Client: I have a nanobody and its target, a surface-adhesin protein E-like domain-containing protein from an unclassified Sphingomonas.

Target: MLMVAQDDNPWRKVATADTGAIWSVRANDLANEGEMNPVFWATADYSADRTVRVRSSKRRFAIDCAAATYQVLANIDYDPQGNVVDSTNEAANRYRHRPIAPETIGEELAKAACPTGKYGG

Starting nanobody: QVQLVESGGGLVQPGGSLRLSCAASGFTFISRIMGWFRQDPGKEREFVAALTRSGSYTAYADSVKGRFTISRDNAKNTLYLQMNNPKPEDTAVYYCARFQIGFDYEDIEDYGYWGQGTQVTVSS

Predicted complex (target, then binder):
Amino acid sequence: MLMVAQDDNPWRKVATADTGAIWSVRANDLANEGEMNPVFWATADYSADRTVRVRSSKRRFAIDCAAATYQVLANIDYDPQGNVVDSTNEAANRYRHRPIAPETIGEELAKAACPTGKYGG
Amino acid sequence: QVQLVESGGGLVQPGGSLRLSCAASGFTFISRIMGWFRQDPGKEREFVAALTRSGSYTAYADSVKGRFTISRDNAKNTLYLQMNNPKPEDTAVYYCARFQIGFDYEDIEDYGYWGQGTQVTVSS
Repeated sequence: MLMVAQDDNPWRKVATADTGAIWSVRANDLANEGEMNPVFWATADYSADRTVRVRSSKRRFAIDCAAATYQVLANIDYDPQGNVVDSTNEAANRYRHRPIAPETIGEELAKAACPTGKYGG
Repeated sequence: QVQLVESGGGLVQPGGSLRLSCAASGFTFISRIMGWFRQDPGKEREFVAALTRSGSYTAYADSVKGRFTISRDNAKNTLYLQMNNPKPEDTAVYYCARFQIGFDYEDIEDYGYWGQGTQVTVSS
């Protein structure tokens, strides 16, 4: 029997954008709670988001918790049927460190990924 | 319904000053990140400034840093752009915009509601 058991690598919801997009992080990527430079997968579910044309995205983030910056290392977009409709390797973007601005989805991701109280400091 | 109404535009001389206002209604103003954009005819709308809900963080386009100041009065549901020492290249229609929670205050696609704009003309 090749049945997959209960989901043993769950997505943990961390934010809902004003547009309705639901952002989640992959729980096992964040198992080291003391990590100051976490690398992790996140998803966005756009099914309720009228401003986005794809059904969902999967993005790989690297966060520098001390510097309060992030990078997008990979992005994969999916249509409603689960087909990949766009993907980027992050070679061109791997050097683009972007600030984690307050009150953004990036800040919610940092709160989920960084040790408690340690991003931006 | 969400409404953003800009005012205070007009003719200003280089080196002078002008303050734009954006009256907001139809939503809880204090709970939203707000921004200013501008557009010349035939060009893409470009970022000018943004201000967080708390006021703890501002962002400015490099071209206006040190000359323009974004602020808000939450009691009056009003966003301001103080334009000091304007230059002829600051001539544009200025738009007030409400950020829809996303990643980047400078990204026009992260703003979902827009005013009709107010014209600023800096004479030479």

How does it sit?

Consultant: It has no reliable placement on the target. The structures and binding effects here are all computed, so they may be mistaken. Numbering is sequential along each chain, and each variant is built on the incumbent, the best design so far.

Client: Suppose the nanobody gets T52Y in CDR2, with G102R and F103H in CDR3. None has defined contacts yet.

Consultant: Predicted binding is reduced. This variant also lacks a clear pose, so contacts cannot explain why.

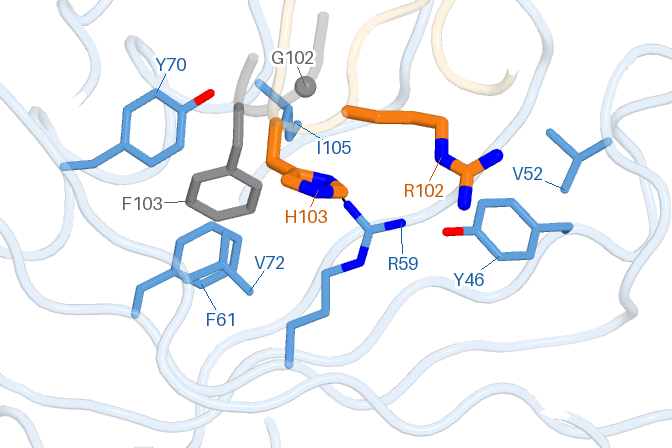
F103H and G102R near target Y46, F61 and Y70, with the old binder laid onto the new pose, old side chains gray, new ones orange and target residues blue. Each close-up shows one of several predicted models, with close polar atoms joined by dashes; a bond that most other predictions lack is treated as absent in the text.

Client: What about T52S with I108E in CDR3, again with no known contacts?

Consultant: The pair is predicted to be beneficial and becomes the incumbent. A pose emerges, with binder S52 grazing target E103 and binder E108 making no consistent contact. The smaller serine may fit better, but neither mutation can be credited alone.

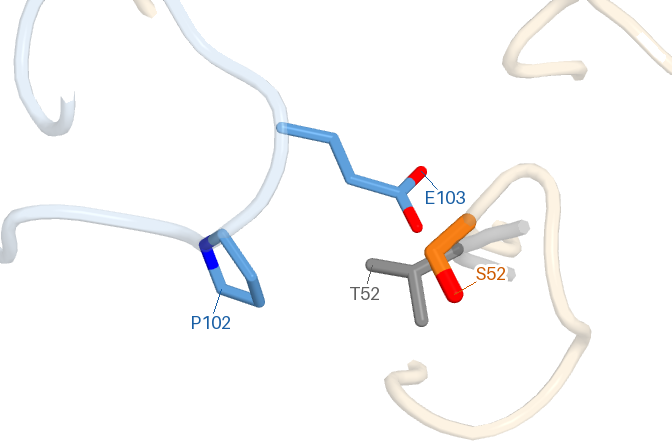
T52S beside target P102 and E103.

Client: Now F103Y and Y105T. Binder F103 rests against target W23, F61, Y70, I105, G106 and L109. Binder Y105 lies on target A101 and T104 and hydrogen-bonds to the P102 backbone.

Consultant: Together they are computed to be unfavorable, and the pose becomes uncertain. A hydroxyl may suit that largely nonpolar pocket poorly, or threonine may be too short to replace the tyrosine.

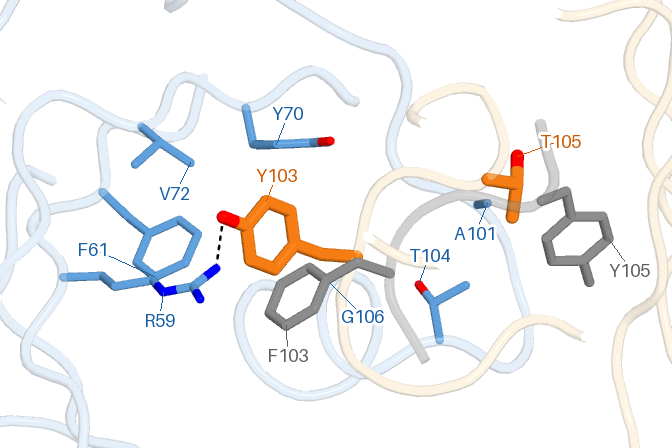
F103Y and Y105T with target F61, Y70, A101 and T104.

Client: And D107P, at a CDR3 position with no lasting target contact?

Consultant: That is predicted to be deleterious, leaving no dependable pose. Proline restricts the backbone, so it may disturb this version of the loop, though no lost contact of the aspartate explains it.

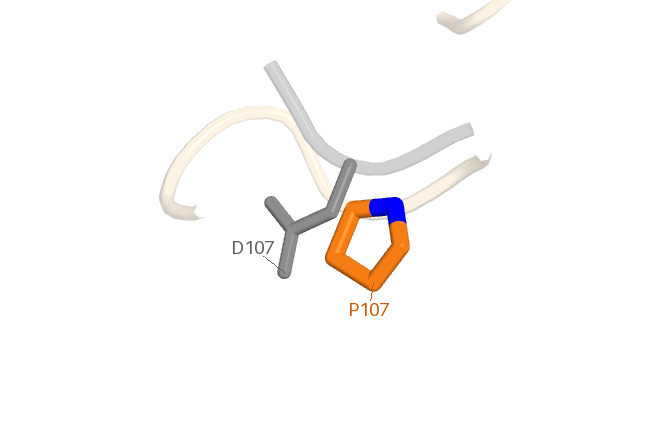
D107P, with no target residue near enough to draw.

Client: Take F99Y and F103D in CDR3. Binder F99 just brushes target D18, while F103 fills the pocket by target F61 and L109.

Consultant: Predicted binding is sharply reduced, with no settled placement. I suspect the aspartate, since burying a charge among nonpolar side chains is costly, but the two effects are not separated.

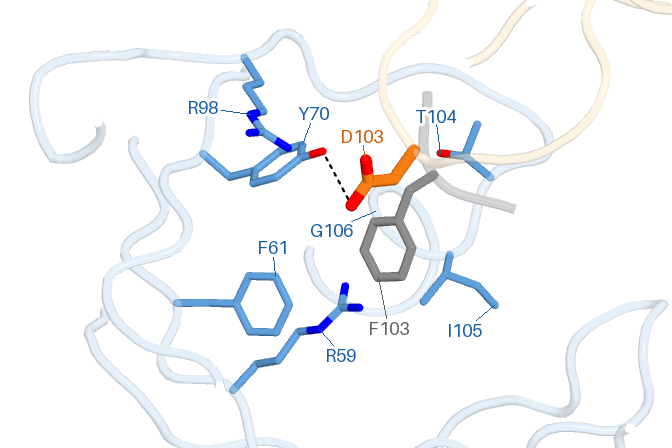
F103D among target R59, F61, Y70 and I105.

Client: How about R53S in CDR2? The arginine lies against target E103, forming a salt bridge and hydrogen bonds involving both backbones.

Consultant: The mutation is computed to be unfavorable, and the pose is no longer clear. Serine has neither the reach nor the positive charge that this acidic spot seems to prefer.

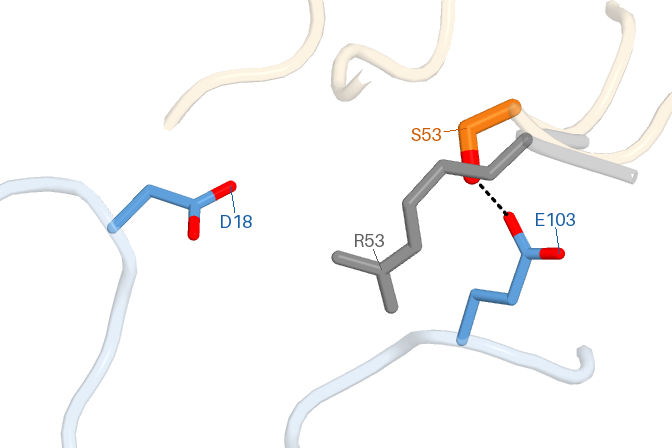
R53S near target D18 and E103.

Client: Its neighbor S54 only skims target E103. What does S54W do?

Consultant: It is predicted to be strongly deleterious, with no trustworthy pose. A bulky indole probably crowds the turn beside that glutamate. Light contact need not mean spare room.

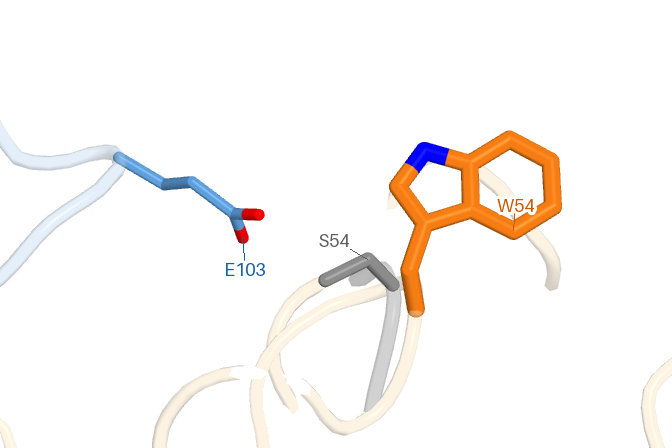
S54W beside target E103, with the variant laid onto the earlier design's pose.

Client: Consider F99Y, I101E and D107P together. Binder F99 grazes target D18, binder I101 lightly touches target A17, T51 and I105, and binder D107 has no regular partner.

Consultant: Predicted binding is improved, and all three are carried forward. The pose shifts. Binder E101 hydrogen-bonds to target W23 and Y46 and packs against W23, despite the like charge of target D49 nearby. Binder Y99 meets target T104, P107 meets target Y95, and S52 and S54 gain hydrogen bonds to target E103.

In exchange, binder Y57 leaves target A101, F103 leaves target W23, and G102 loses a backbone bond to target I105. Glutamate plausibly helps by accepting hydrogen bonds from the two aromatic side chains, though its share is not isolated. D107P fared poorly alone, so context evidently matters.

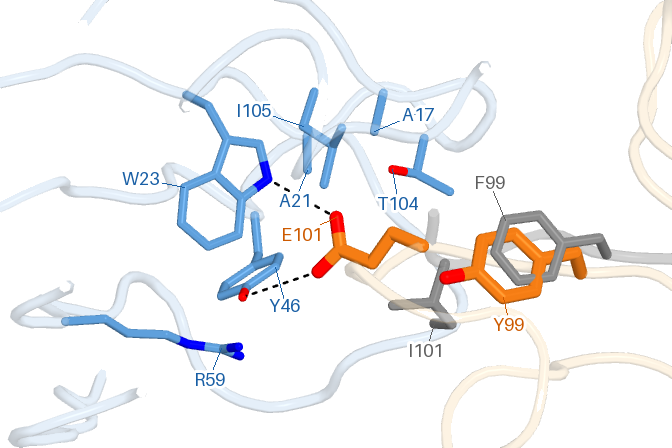
I101E and F99Y with target W23, Y46 and T104.

Client: Next, G102P, Y105A and P107G. Binder G102 bonds backbone to backbone with target G106, Y105 covers target A101 and T104 while bonding to the P102 backbone, and P107 touches target Y95.

Consultant: This set is computed to be highly unfavorable, and no clear pose survives. Proline has no backbone NH to donate, alanine removes the ring and glycine loosens the loop. Any of these could contribute.

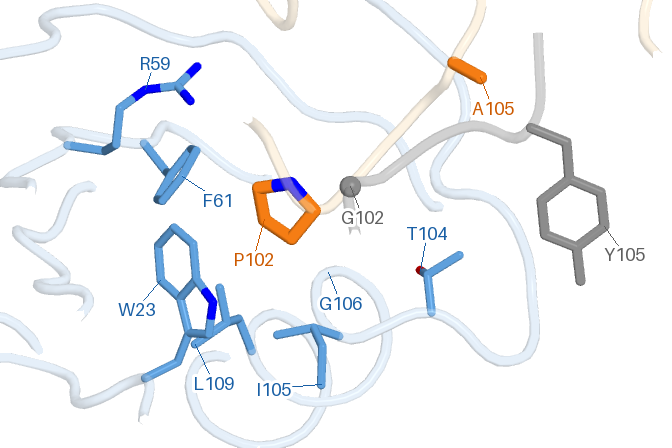
G102P and Y105A near target T104, I105 and G106.

Client: What of Y99F with Y105W? Both tyrosines lean on target T104, and binder Y105 also contacts target A101 and the P102 backbone.

Consultant: Predicted binding is greatly reduced, and the placement turns doubtful. Tryptophan may be too large to reproduce the tyrosine's fit and hydrogen bond, although the hydroxyl lost at binder position 99 could matter too.

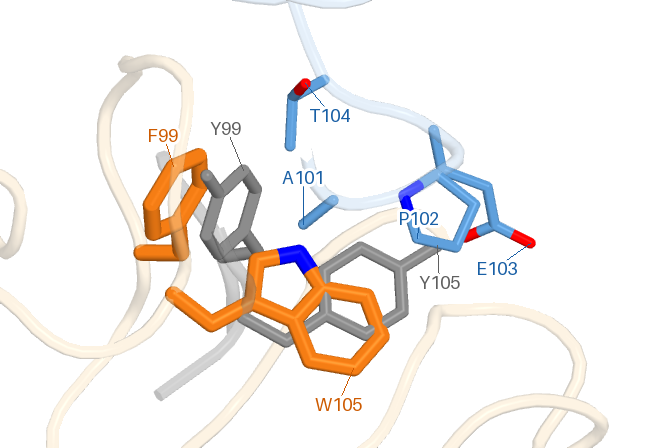
Y105W and Y99F beside target A101, P102, E103 and T104.

Client: Try R32H in CDR1 with G102A and F103L. Binder R32 rests on target D18, and G102 bonds to the target G106 backbone. Binder F103 sits among target F61, Y70, I100, G106 and L109, with a backbone bond to A101.

Consultant: They are predicted to be severely deleterious, with no convincing pose. Alanine may crowd the close backbone approach, leucine may underfill the pocket, and histidine largely gives up the charge beside target D18. I cannot apportion the loss.

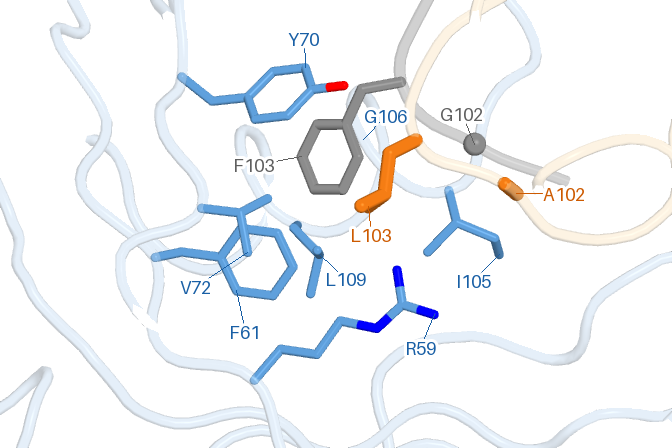
F103L and G102A among target F61, Y70, G106 and L109.

Client: Binder D104, in CDR3, forms a salt bridge with target R98. What happens with D104S?

Consultant: Predicted binding is essentially unchanged, so the incumbent stays. The serine hydrogen-bonds to target Y70, perhaps offsetting the lost bridge, while binder S52 stops packing against target E103.

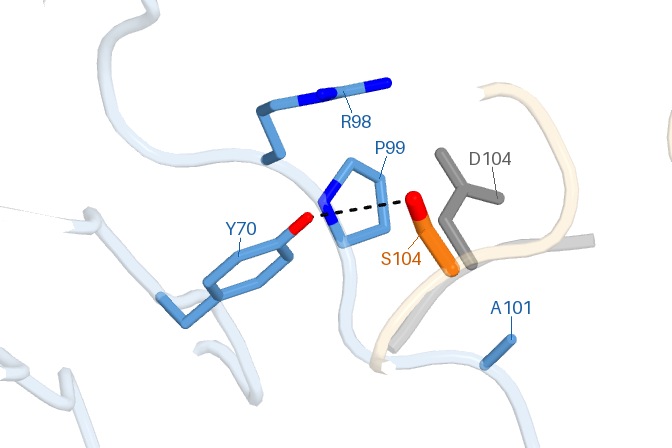
D104S near target Y70 and R98.

Client: And R53K? The arginine now pairs with target D18, lies against target E103 and makes hydrogen bonds involving its own backbone and that of E103.

Consultant: Lysine is computed to be favorable and joins the incumbent. It keeps the salt bridge, the packing and the bond from its own backbone, but loses the bond to the target's backbone. The contacts don't explain the gain. Given R53S, a long positive side chain seems to be what counts.

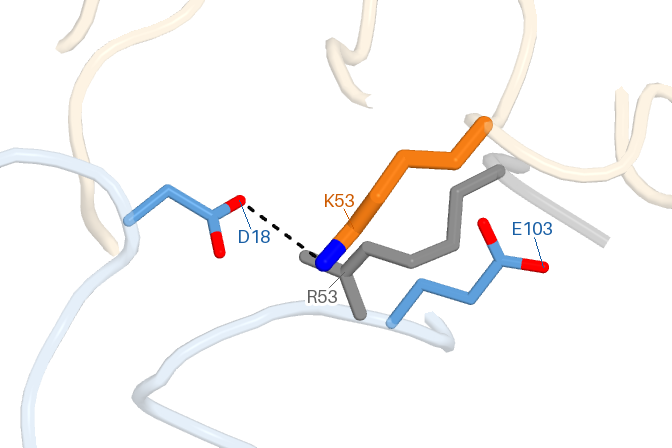
R53K with target D18 and E103.

Client: What about E109L in CDR3, where the glutamate has no persistent target contact?

Consultant: Predicted binding is reduced. Leucine finds no partner either, while binder R32 loses its packing on target D18 and binder Q100 leaves target T19. The effect may be indirect, or the acid may suit the vicinity of target R94.

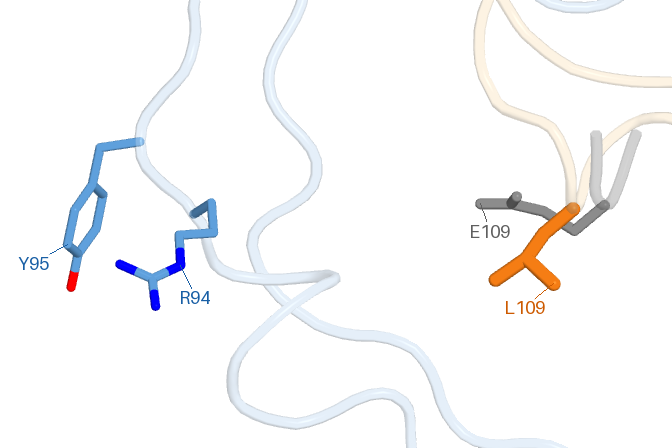
E109L near target R94 and Y95.

Client: Then I33L in CDR1 with Y99F? Binder I33 touches target E103, and Y99 touches target T104.

Consultant: The combination is predicted to be deleterious. Binder F99 still meets target T104, but L33 has no stable contact, and binder K53 and S54 lose their backbone bonds to target E103. Binder R32 moves from target D18 to T19 and a salt bridge with D49, and binder V2 reaches target T51. Those additions apparently fail to make up for the loosened grip on E103, whichever mutation causes it.

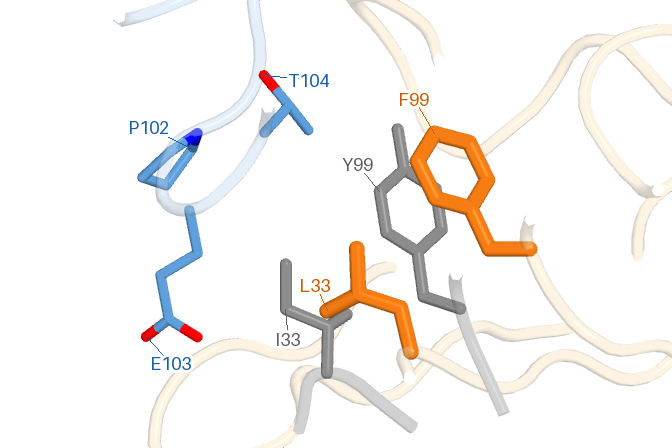
I33L and Y99F beside target P102, E103 and T104.

Client: How does D104E fare? The aspartate currently packs against target Y70 and pairs with R98.

Consultant: It is predicted to be beneficial, giving a new incumbent. Glutamate keeps the salt bridge, packs against both target residues and hydrogen-bonds to Y70. Its extra methylene probably lets it combine the bridge that aspartate makes with the bond that serine makes. Binder R32 also gains a bond to the target D18 backbone, and binder I33 contacts target T104.

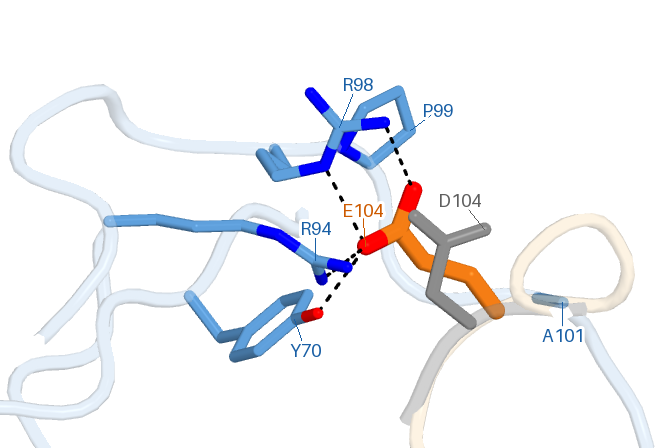
D104E with target Y70 and R98.

Client: Suppose S56R in CDR2 comes with E104S. Binder S56 has no regular contact, while E104 engages target Y70 and R98.

Consultant: The pair is computed to be unfavorable. Binder R56 finds no partner, and S104 keeps only the hydrogen bond to target Y70, although binder K53 gains packing against target D18 and E103. Losing the R98 interactions is the likely cost, consistent with the earlier variants at this position, but the arginine may contribute.

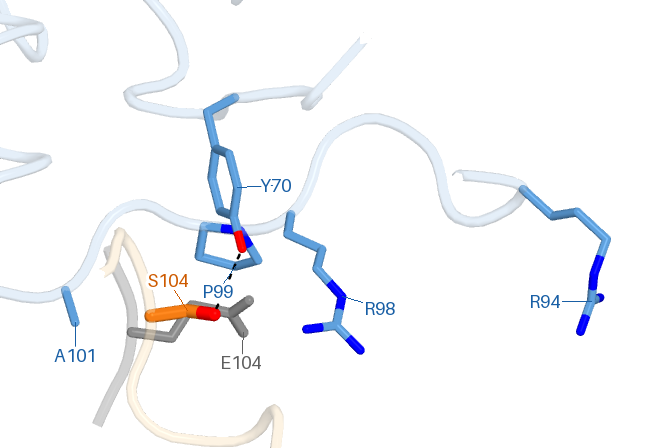
E104S near target Y70 and R98.

Client: Which design comes out best overall?

Consultant: The one carrying T52S, R53K, F99Y, I101E, D104E, D107P and I108E. Its predicted binding is greatly improved over the start, and its interface is modelled with confidence.

Final nanobody: QVQLVESGGGLVQPGGSLRLSCAASGFTFISRIMGWFRQDPGKEREFVAALSKSGSYTAYADSVKGRFTISRDNAKNTLYLQMNNPKPEDTAVYYCARYQEGFEYEPEEDYGYWGQGTQVTVSS

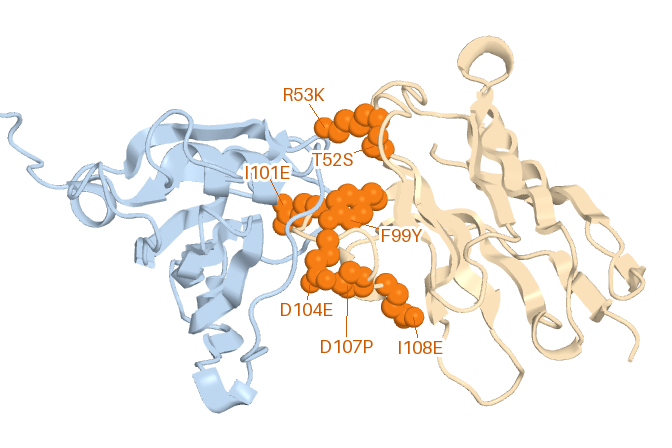
The whole final complex, with the target pale blue, the binder pale orange and side chains that differ from the start as orange spheres.

Client: So what does this target want from a binder?

Consultant: The predictions favor a CDR3 with a nonpolar center and acidic flanks. Binder F103 occupies the pocket of target F61, Y70, I100, G106 and L109, while G102 bonds to the target G106 backbone. Binder E101 reaches target W23 and Y46, and the long acid E104 engages target Y70 and R98. Tyrosines at binder positions 99 and 105 cover target T104, helped by I33, and binder E109 pairs with target R94 in the final model.

In CDR2, they favor small hydroxyl side chains at 52 and 54 to hold target E103, and lysine at 53 to pair with target D18, which binder R32 also contacts.

They argue against bulk at binder position 54, a short neutral residue at 53 and leucine at 109. Replacing binder G102, F103 or Y105 also looks risky: every such variant has reduced predicted binding, although each carries other mutations too.